# Shaping a nanobody against an ACB domain-containing protein

A methionine on one of the target's helices stood out at this site, with aromatic rings of the starting nanobody gathered around it. Nearby lay a hydrophobic patch, an acidic stretch running into a loop, and several basic side chains. The target was an ACB domain-containing protein from Flavobacteriia.

Target sequence: MSDDSLLKERFNKAVKLALEMDTLPPDIMLEFYAYYKQATKGDDFSFNANQEQDLRSSFKYNAWMQLRGISPKKAQKEYIKLVEKYTNQKIS

Starting nanobody (VHH): EVQLVESGGGLVQPGGSLRLSCAASGFLDVSYYSIGWVRRAPGKGEELVARFRAFYDLTSYADSVKGRFTISADISKNTAYLQMNSLRVEDTAVYYCAKISFVGRGSGIRYLYWGQGTLVTVSS

This is the structural model for those sequences.
């Protein structure tokens, strides 16, 4: 099993835990969202002005945009670290 | 007071489609919480068919519905949706919308059910 396959398995476990954990302060939730989007979409920022009428969506989009240039692999590793931190669990 | 009100059920032929709605009120913000759809068929237990956390853009589906059902939300209406396509007789059930809460110290999953559910009948 390649190193990339192991990272993807750990990332998928982290995503499942994020679905299961309690709600966090909004700034932390934005960080989770941004790294998830960078991990799964990279710099593929889709922009639709009609979908930015919600202020929350604007904050989320801006948070993702701030990660421009971070590789999907690095974003996956950072996402895993975030989930481990806020769940107090190690994902192996 | 917090309420979840399901709607959109009905009678549909196999292969058909329905969209269920889950309108939330009170303090419940569907974009922040983990929201799920649970179904109960006569003589069968509960099945968590779909869940999402809209804020994180995360979803999860039961294998039995994967590829056919899609969960989503309209934040401005504080409403979650379950789009059900390619319906089968086995999908016949009362569908409930629920807030899903996990206690991070191994206490497991909690479901908060606040409506009567909505009946989906798939029959030719």
């Amino acid at each position: 099993m390649s190193d990339d396959s192991l990272l993807k398995e750990r990332f998928n476990k982290a995503v499942k835990l994020a679905l299961e954990m309690d709600t966090l302060p909004p700034d932390i939730m934005l960080e989770f969202y941004a790294y998830y989007k960078q991990a799964t979409k990279g710099d593929d920022f889709s922009f639709n002005a009609n979908q930015e009428q919600d202020l929350r969506s604007s904050f989320k989009y801006n948070a993702w945009m701030q990660l421009r240039g971070i590789s999907p692999k690095k974003a996956q590793k950072e996402y895993i670290k975030l989930v481990e931190k806020y769940t107090n669990q190690k994902i192996s | 007071e917090v309420q979840l009100v399901e709607s959109g059920g009905g009678l549909v032929q196999p292969g058909g489609s329905l969209r269920l709605s889950c309108a939330a009120s009170g303090f419940l913000d569907v974009s922040y919480y983990s929201i799920g759809w649970v179904r109960r068929a006569p003589g069968k237990g509960e099945e968590l068919v779909a869940r999402f956390r809209a804020f994180y853009d995360l979803t999860s589906y039961a294998d039995s519905v994967k590829g056919r059902f899609t969960i989503s939300a309209d934040i401005s209406k504080n409403t979650a949706y379950l789009q059900m396509n390619s319906l089968r007789v086995e999908d016949t059930a009362v569908y409930y919308c629920a807030k899903i809460s996990f206690v991070g110290r191994g206490s497991g999953i909690r479901y908060l059910y606040w409506g009567q559910g909505t009946l989906v009948t798939v029959s030719s």

All structures and outcomes were computed, not measured, and each effect came from comparing predicted interfaces. Each candidate was made from and compared with the best design so far, called the parent. Numbering ran sequentially along each chain, without an antibody scheme.

## The aromatic rings around target Met29

The first candidate combined F55I+Y56T+F102Y. In CDR2, Phe55 had rested on target Met29, Leu30, Arg56 and Lys60, and Tyr56 on target Met29 and Phe32, while Phe102 in CDR3 lay against target Glu20. It ranked worse. No reliable pose emerged, but removing neighbouring rings probably left the hydrophobic surface poorly covered.

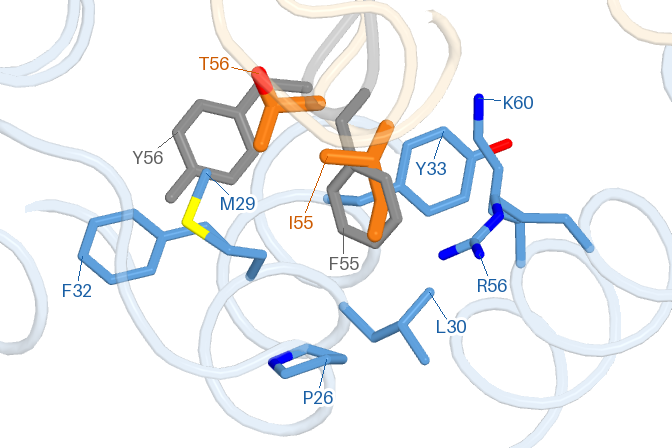
F55I+Y56T near target Met29, Leu30 and Phe32, with old side chains in gray, new ones in orange and target residues in blue. Each close-up shows one of several predicted models, with close polar atoms joined by dashes; the text counts only contacts that most of the models share.

R51E+F55I+F102M altered two of the same positions along with Arg51, which had formed a salt bridge with target Glu20. This too ranked worse, and its placement was uncertain. A glutamate facing another glutamate would be expected to repel it, although the lost rings may also have mattered.

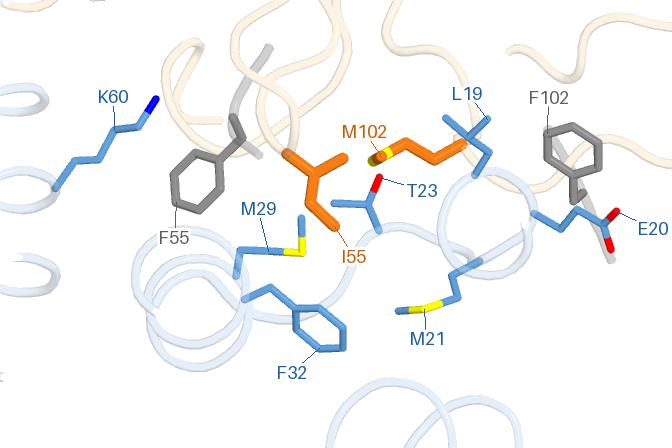
F55I+F102M, shown with target Glu20, Met29 and Lys60.

Y32K+Y56F+F102L changed Tyr56 and Phe102 again, together with CDR1's Tyr32, which had touched target Met29 and Arg56 and hydrogen-bonded through its backbone to target Thr23. The candidate ranked better and became the parent. Lys32 kept only the Met29 contact, Phe56 added target Ala18, and Leu102 met target Glu20 and Met21, forming a backbone-to-backbone hydrogen bond with the former. Binder Arg53 also gained contacts with target Met21 and Asp22, suggesting a closer fit along that loop.

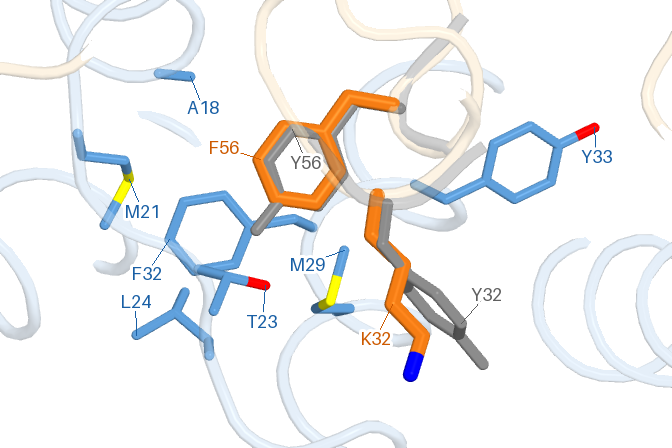
Y56F+Y32K beside target Ala18, Thr23, Met29 and Phe32.

Next came F55Y+T59E. Phe55 now lay against target Met29, Leu30, Tyr33 and Lys60, whereas Thr59 only grazed target Leu19. The pair ranked worse and gave no dependable structure. Either a hydroxyl or a carboxylate could have been costly to strip of water beside nonpolar residues.

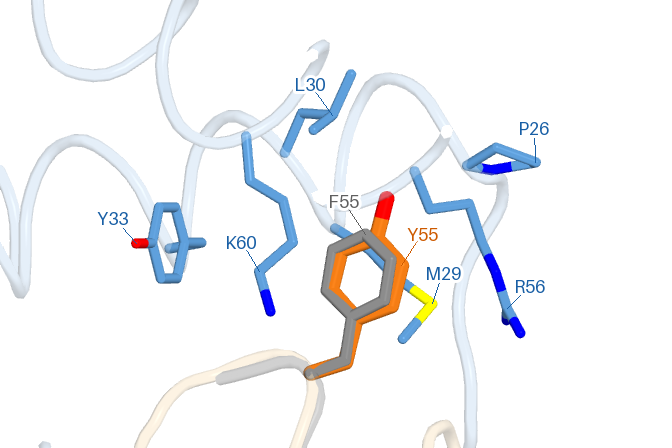
F55Y among target Met29, Leu30, Tyr33 and Lys60.

## The patch around target Leu19 and the adjoining loop

F56D+L58R replaced Phe56, which had covered target Ala18, Met29 and Phe32, and Leu58, which had nestled among target Val15, Ala18, Leu19 and Tyr36. The result ranked far worse. Its contacts could not be assigned, but burying charges on such a hydrophobic surface was the likely problem.

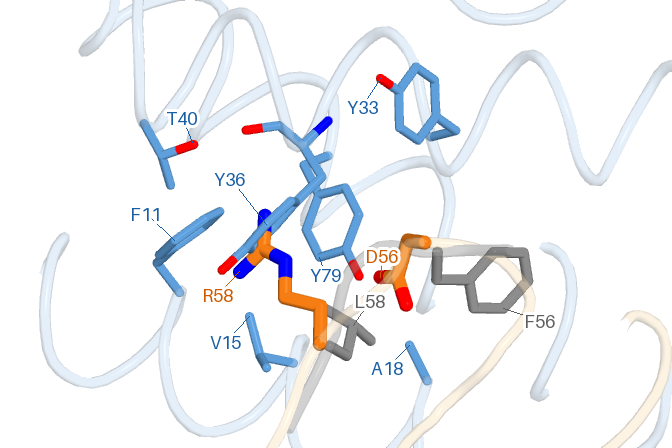
L58R+F56D laid onto the parent's pose, near target Val15, Ala18 and Tyr36.

In the parent, Arg53 leaned on target Met21 and hydrogen-bonded to the backbone of target Ala18, Met21 and Asp22. R53W+T59V, which exchanged it and the peripheral Thr59, ranked far worse, with no trustworthy pose. A bulky, rigid indole perhaps could not reach the backbone groups that arginine had served.

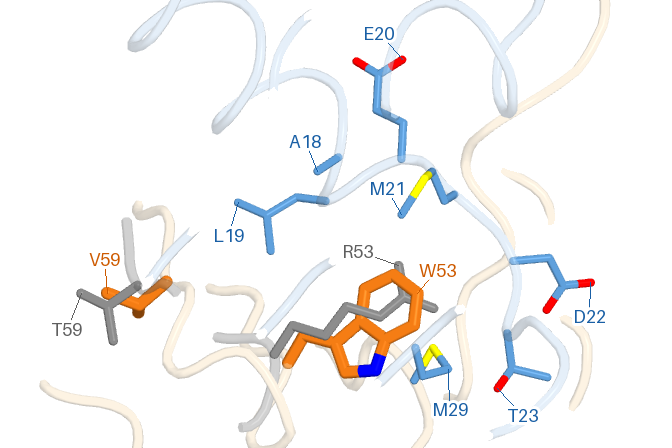
R53W+T59V alongside target Ala18, Leu19, Met21 and Asp22.

D29N+T59G+S101T involved Asp29, salt-bridged to target Arg56, Thr59 at the edge of target Leu19, and Ser101, hydrogen-bonded to target Asp22. It ranked worse. The model left its position unresolved, so the lost charge, a looser backbone and an extra methyl group all remained possible causes.

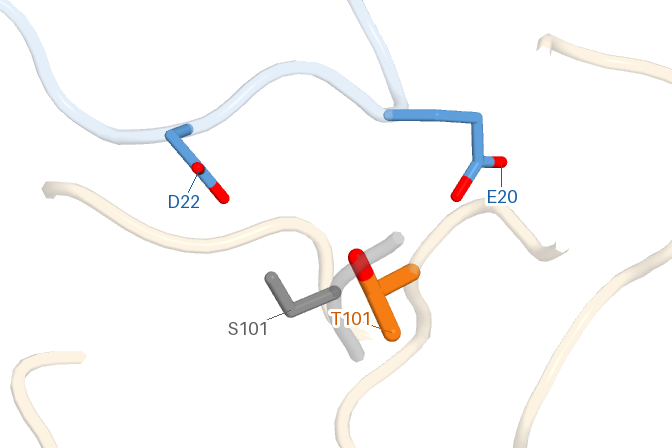
S101T next to target Glu20 and Asp22.

K32Y+A54S+F56Y restored the starting tyrosines at two positions touching target Met29 and changed Ala54, which had skimmed target Lys60. The ranking was essentially unchanged, and the parent stayed. Tyr32 regained target Arg56 and Tyr56 matched the phenylalanine's contacts, while Arg53 lost its packing on target Met21 and its bond to target Asp22. Either ring therefore seemed acceptable at 56, hinting that Leu102 had mattered in the earlier gain.

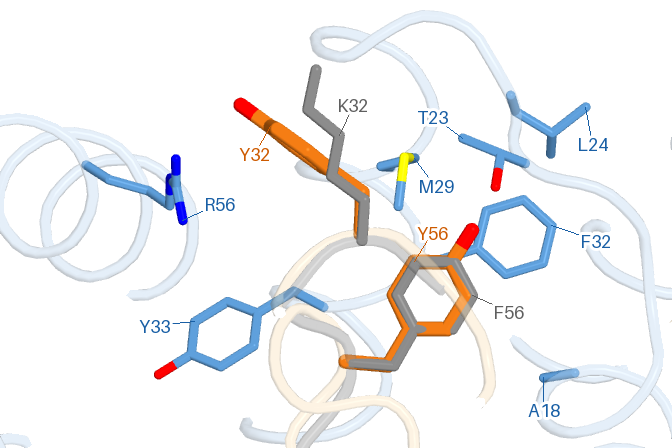
F56Y+K32Y with target Ala18, Met29, Phe32 and Arg56.

In R51H+L58Y+I109L, the outgoing residues were Arg51, paired with target Glu20, Leu58, seated in the hydrophobic patch, and Ile109, scarcely reaching Glu20. This candidate ranked far worse and could not be placed reliably. Histidine, shorter and mostly neutral, probably failed to keep the salt bridge, and tyrosine may have been too large for leucine's niche.

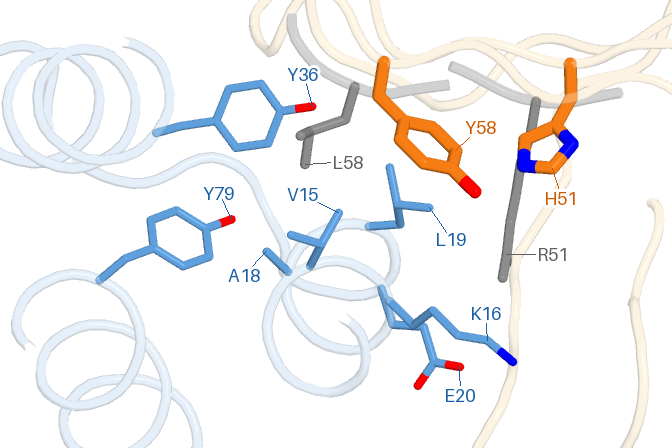
L58Y+R51H near target Val15, Leu19, Glu20 and Tyr36.

S31G+F52I+R53Y replaced Ser31, hydrogen-bonded to target Arg56, Phe52, in marginal contact with target Leu19, and Arg53, which held the target loop's backbone. It ranked better, and all three replacements were carried forward. Tyr53 packed against target Leu19, Met21 and Met29 while bonding to the backbone of Met21 and Asp22; Gly31 and Ile52 hardly met the target. Among other shifts, binder Lys99 gained a salt bridge with target Asp22. Tyrosine plausibly suited this boundary by offering a ring to the nonpolar side chains and a hydroxyl to the backbone, though its effect was not isolated.

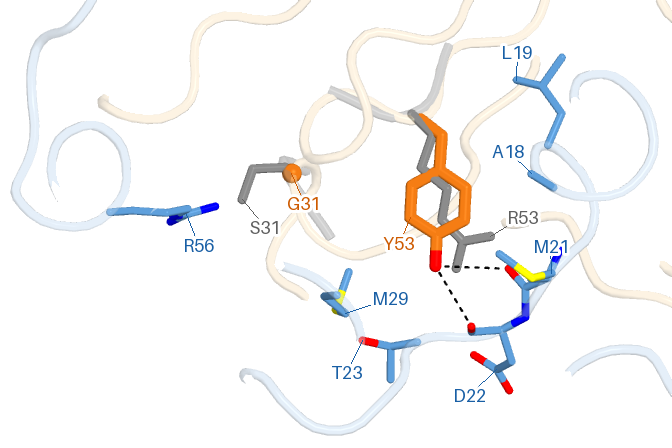
R53Y+S31G with target Leu19, Met21, Asp22, Met29 and Arg56.

## The charged flanks at target Lys37 and Glu20

G31S+D57E returned serine to a position that now only brushed target Arg56, and lengthened Asp57, the salt-bridge partner of target Lys37. Ranking better, it became the parent. Ser31 recovered its hydrogen bond to Arg56, and Glu57 kept the bridge while packing against and hydrogen-bonding to target Tyr33. The acid's extra reach, the restored serine or both could have helped.

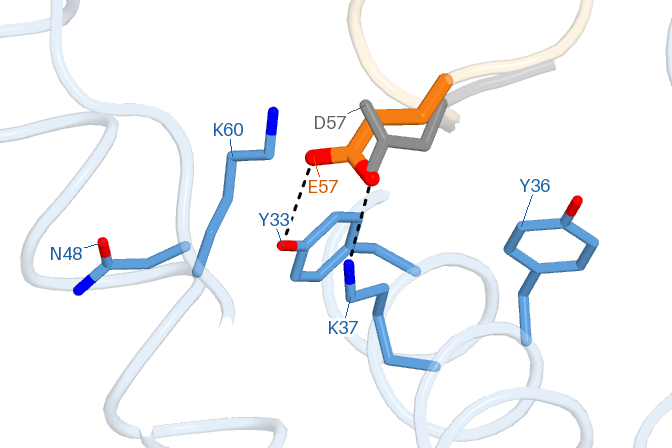
D57E beside target Tyr33, Lys37 and Lys60.

Before S34G+I100L+I109G, Ser34 had bonded to the backbone of target Leu19, Ile100 had lightly touched target Glu20 and Met21, and Ile109 had rested on Glu20. The combination ranked better and was kept. Gly34 made only faint contact and Gly109 nothing steady, but Leu100 and binder Arg110 packed against Glu20, the arginine adding a salt bridge. Removing side chains may have let CDR3 settle there, outweighing losses that included the bridge from binder Asp29 to target Arg56.

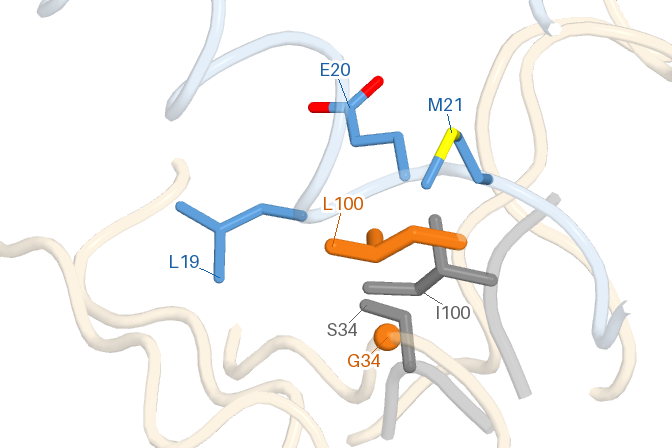
I100L+S34G against target Leu19, Glu20 and Met21.

## The surface between target Met21 and Met29

S31I+Y53F altered Ser31, by now only just reaching target Arg56, and Tyr53, which still packed on target Leu19, Met21 and Met29 and bonded to the backbone of target Asp22. It ranked far worse, without a credible pose. Phenylalanine's missing hydroxyl was a likely reason, although a branched isoleucine at 31 might also have interfered.

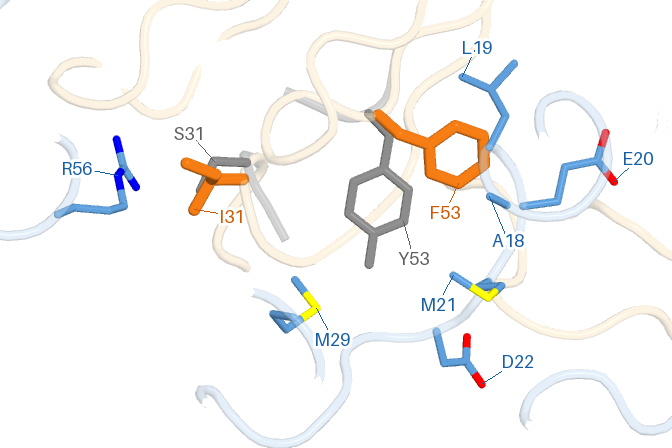
Y53F+S31I laid onto the parent's pose, with target Met21, Asp22 and Arg56.

Y53I+F56L+L102V changed the same tyrosine, along with Phe56, then against target Met21, Met29, Phe32 and Tyr33, and Leu102, against target Glu20 and Thr87. This set also ranked far worse. Ile53 retained only target Leu19, Leu56 lost Met21, and Val102 touched target Glu20, Met21 and Asp22 without the backbone hydrogen bond. Binder Leu58, Leu100 and Arg110 lost contacts too, suggesting that smaller side chains loosened the wider interface.

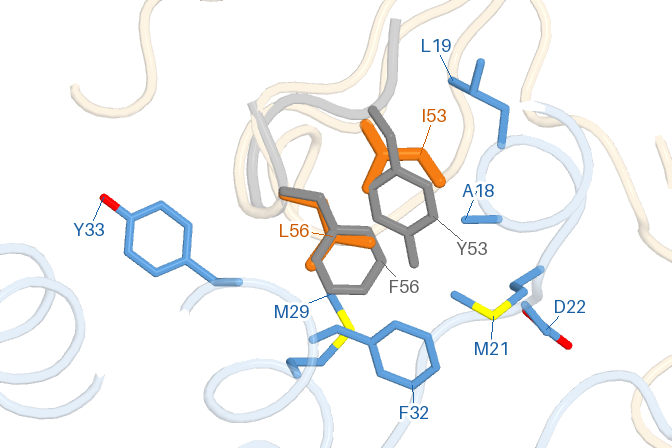
F56L+Y53I among target Leu19, Met21, Met29 and Phe32.

G34K+F55V replaced Gly34, at the fringe of target Leu19 and Met21, and Phe55, which lay on target Met29, Leu30 and Lys60. The candidate ranked far worse, and no clear arrangement was predicted. Lysine may have lacked room, and valine, like isoleucine earlier, probably covered less surface than the ring.

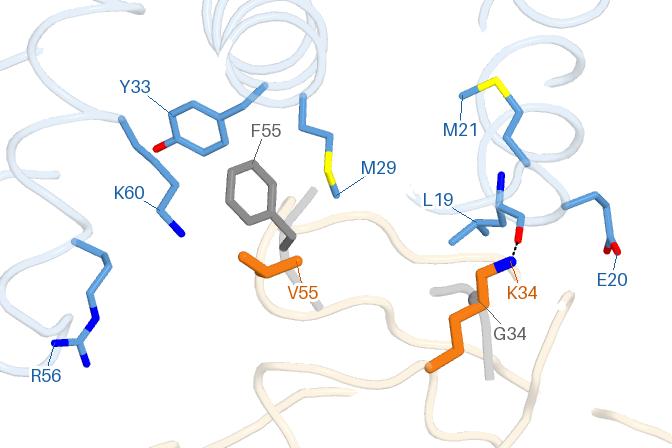
F55V+G34K near target Leu19, Met21, Met29 and Lys60.

## The salt bridges around the hydrophobic centre

Y33H+E57V+L102M involved the binder's own Tyr33, resting on target Thr23; Glu57, bonded to target Tyr33 and bridging target Lys37 and Lys60; and Leu102, beside target Glu20 and Thr87. It ranked worse. His33 kept its contact and Met102 added target Leu17 and Gln89, but Val57 merely packed on target Tyr33. The added contacts apparently could not offset the lost polar bonds and some lost packing elsewhere.

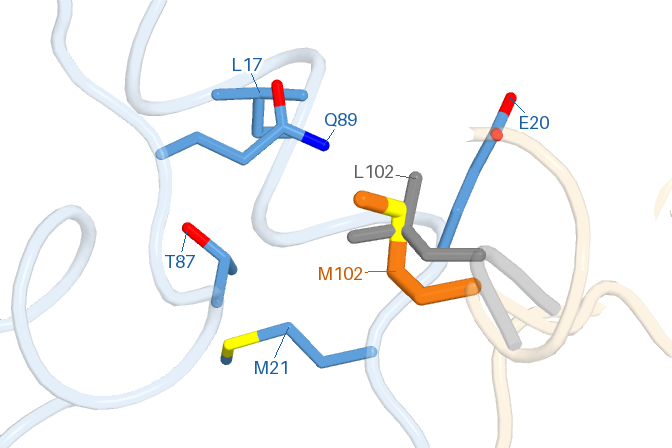
L102M with target Leu17, Glu20, Thr87 and Gln89.

R51Q+E57R+L100A changed Glu57 at the same target lysines, plus Arg51 and Leu100, which had respectively bridged to and packed against target Glu20. It ranked far worse. No pose was secure, but arginine at 57 would be expected to repel the lysines, while glutamine and alanine offered Glu20 no positive charge and less packing.

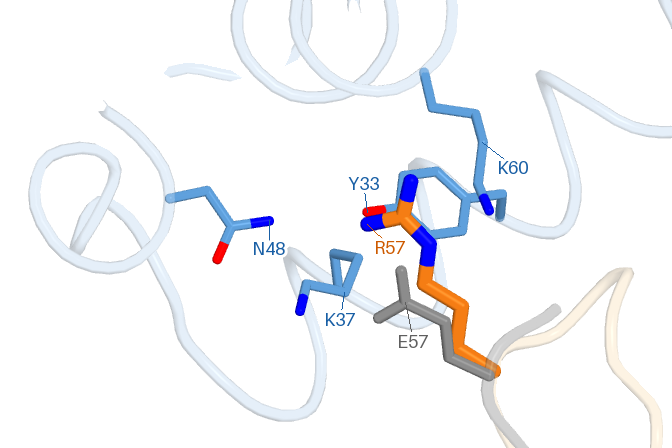
E57R laid onto the parent's pose, near target Tyr33, Lys37 and Lys60.

## The interface as a whole

The best design was the parent produced by S34G+I100L+I109G. It carried Y32K+S34G+F52I+R53Y+Y56F+D57E+I100L+F102L+I109G, ranked far better than the start, and had a confidently predicted interface.

Final sequence: EVQLVESGGGLVQPGGSLRLSCAASGFLDVSKYGIGWVRRAPGKGEELVARIYAFFELTSYADSVKGRFTISADISKNTAYLQMNSLRVEDTAVYYCAKLSLVGRGSGGRYLYWGQGTLVTVSS

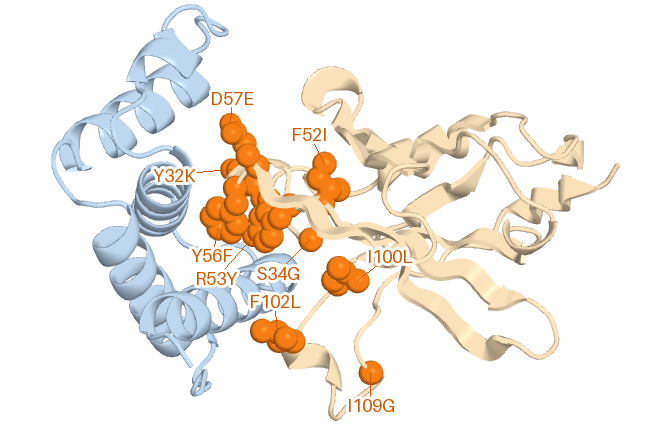
The final complex, with the target in pale blue, the binder in pale orange and side chains that differ from the start as orange spheres.

Because replacements always came in groups, the preferences at single positions remained inferences. The predictions favored a hydrophobic centre supplied by CDR2: phenylalanine at 55 and an aromatic ring at 56 around target Met29, and leucine at 58 against target Val15, Ala18, Leu19 and Tyr36. At binder position 53 they favored a side chain able both to pack and to hydrogen-bond to the loop backbone, as arginine did and as tyrosine did in the best design.

Around that centre, they favored complementary charges: binder Glu57 toward target Lys37 and Lys60, Arg51 and Arg110 toward target Glu20, and Lys99 toward target Asp22. Leucines at binder positions 100 and 102 and a small residue at 34 completed the fit. The changes to avoid, by these predictions, were charges in the hydrophobic patch, smaller aliphatic residues in place of the CDR2 rings, loss of the hydrogen bond at 53, and neutralized or reversed charges at 51 and 57.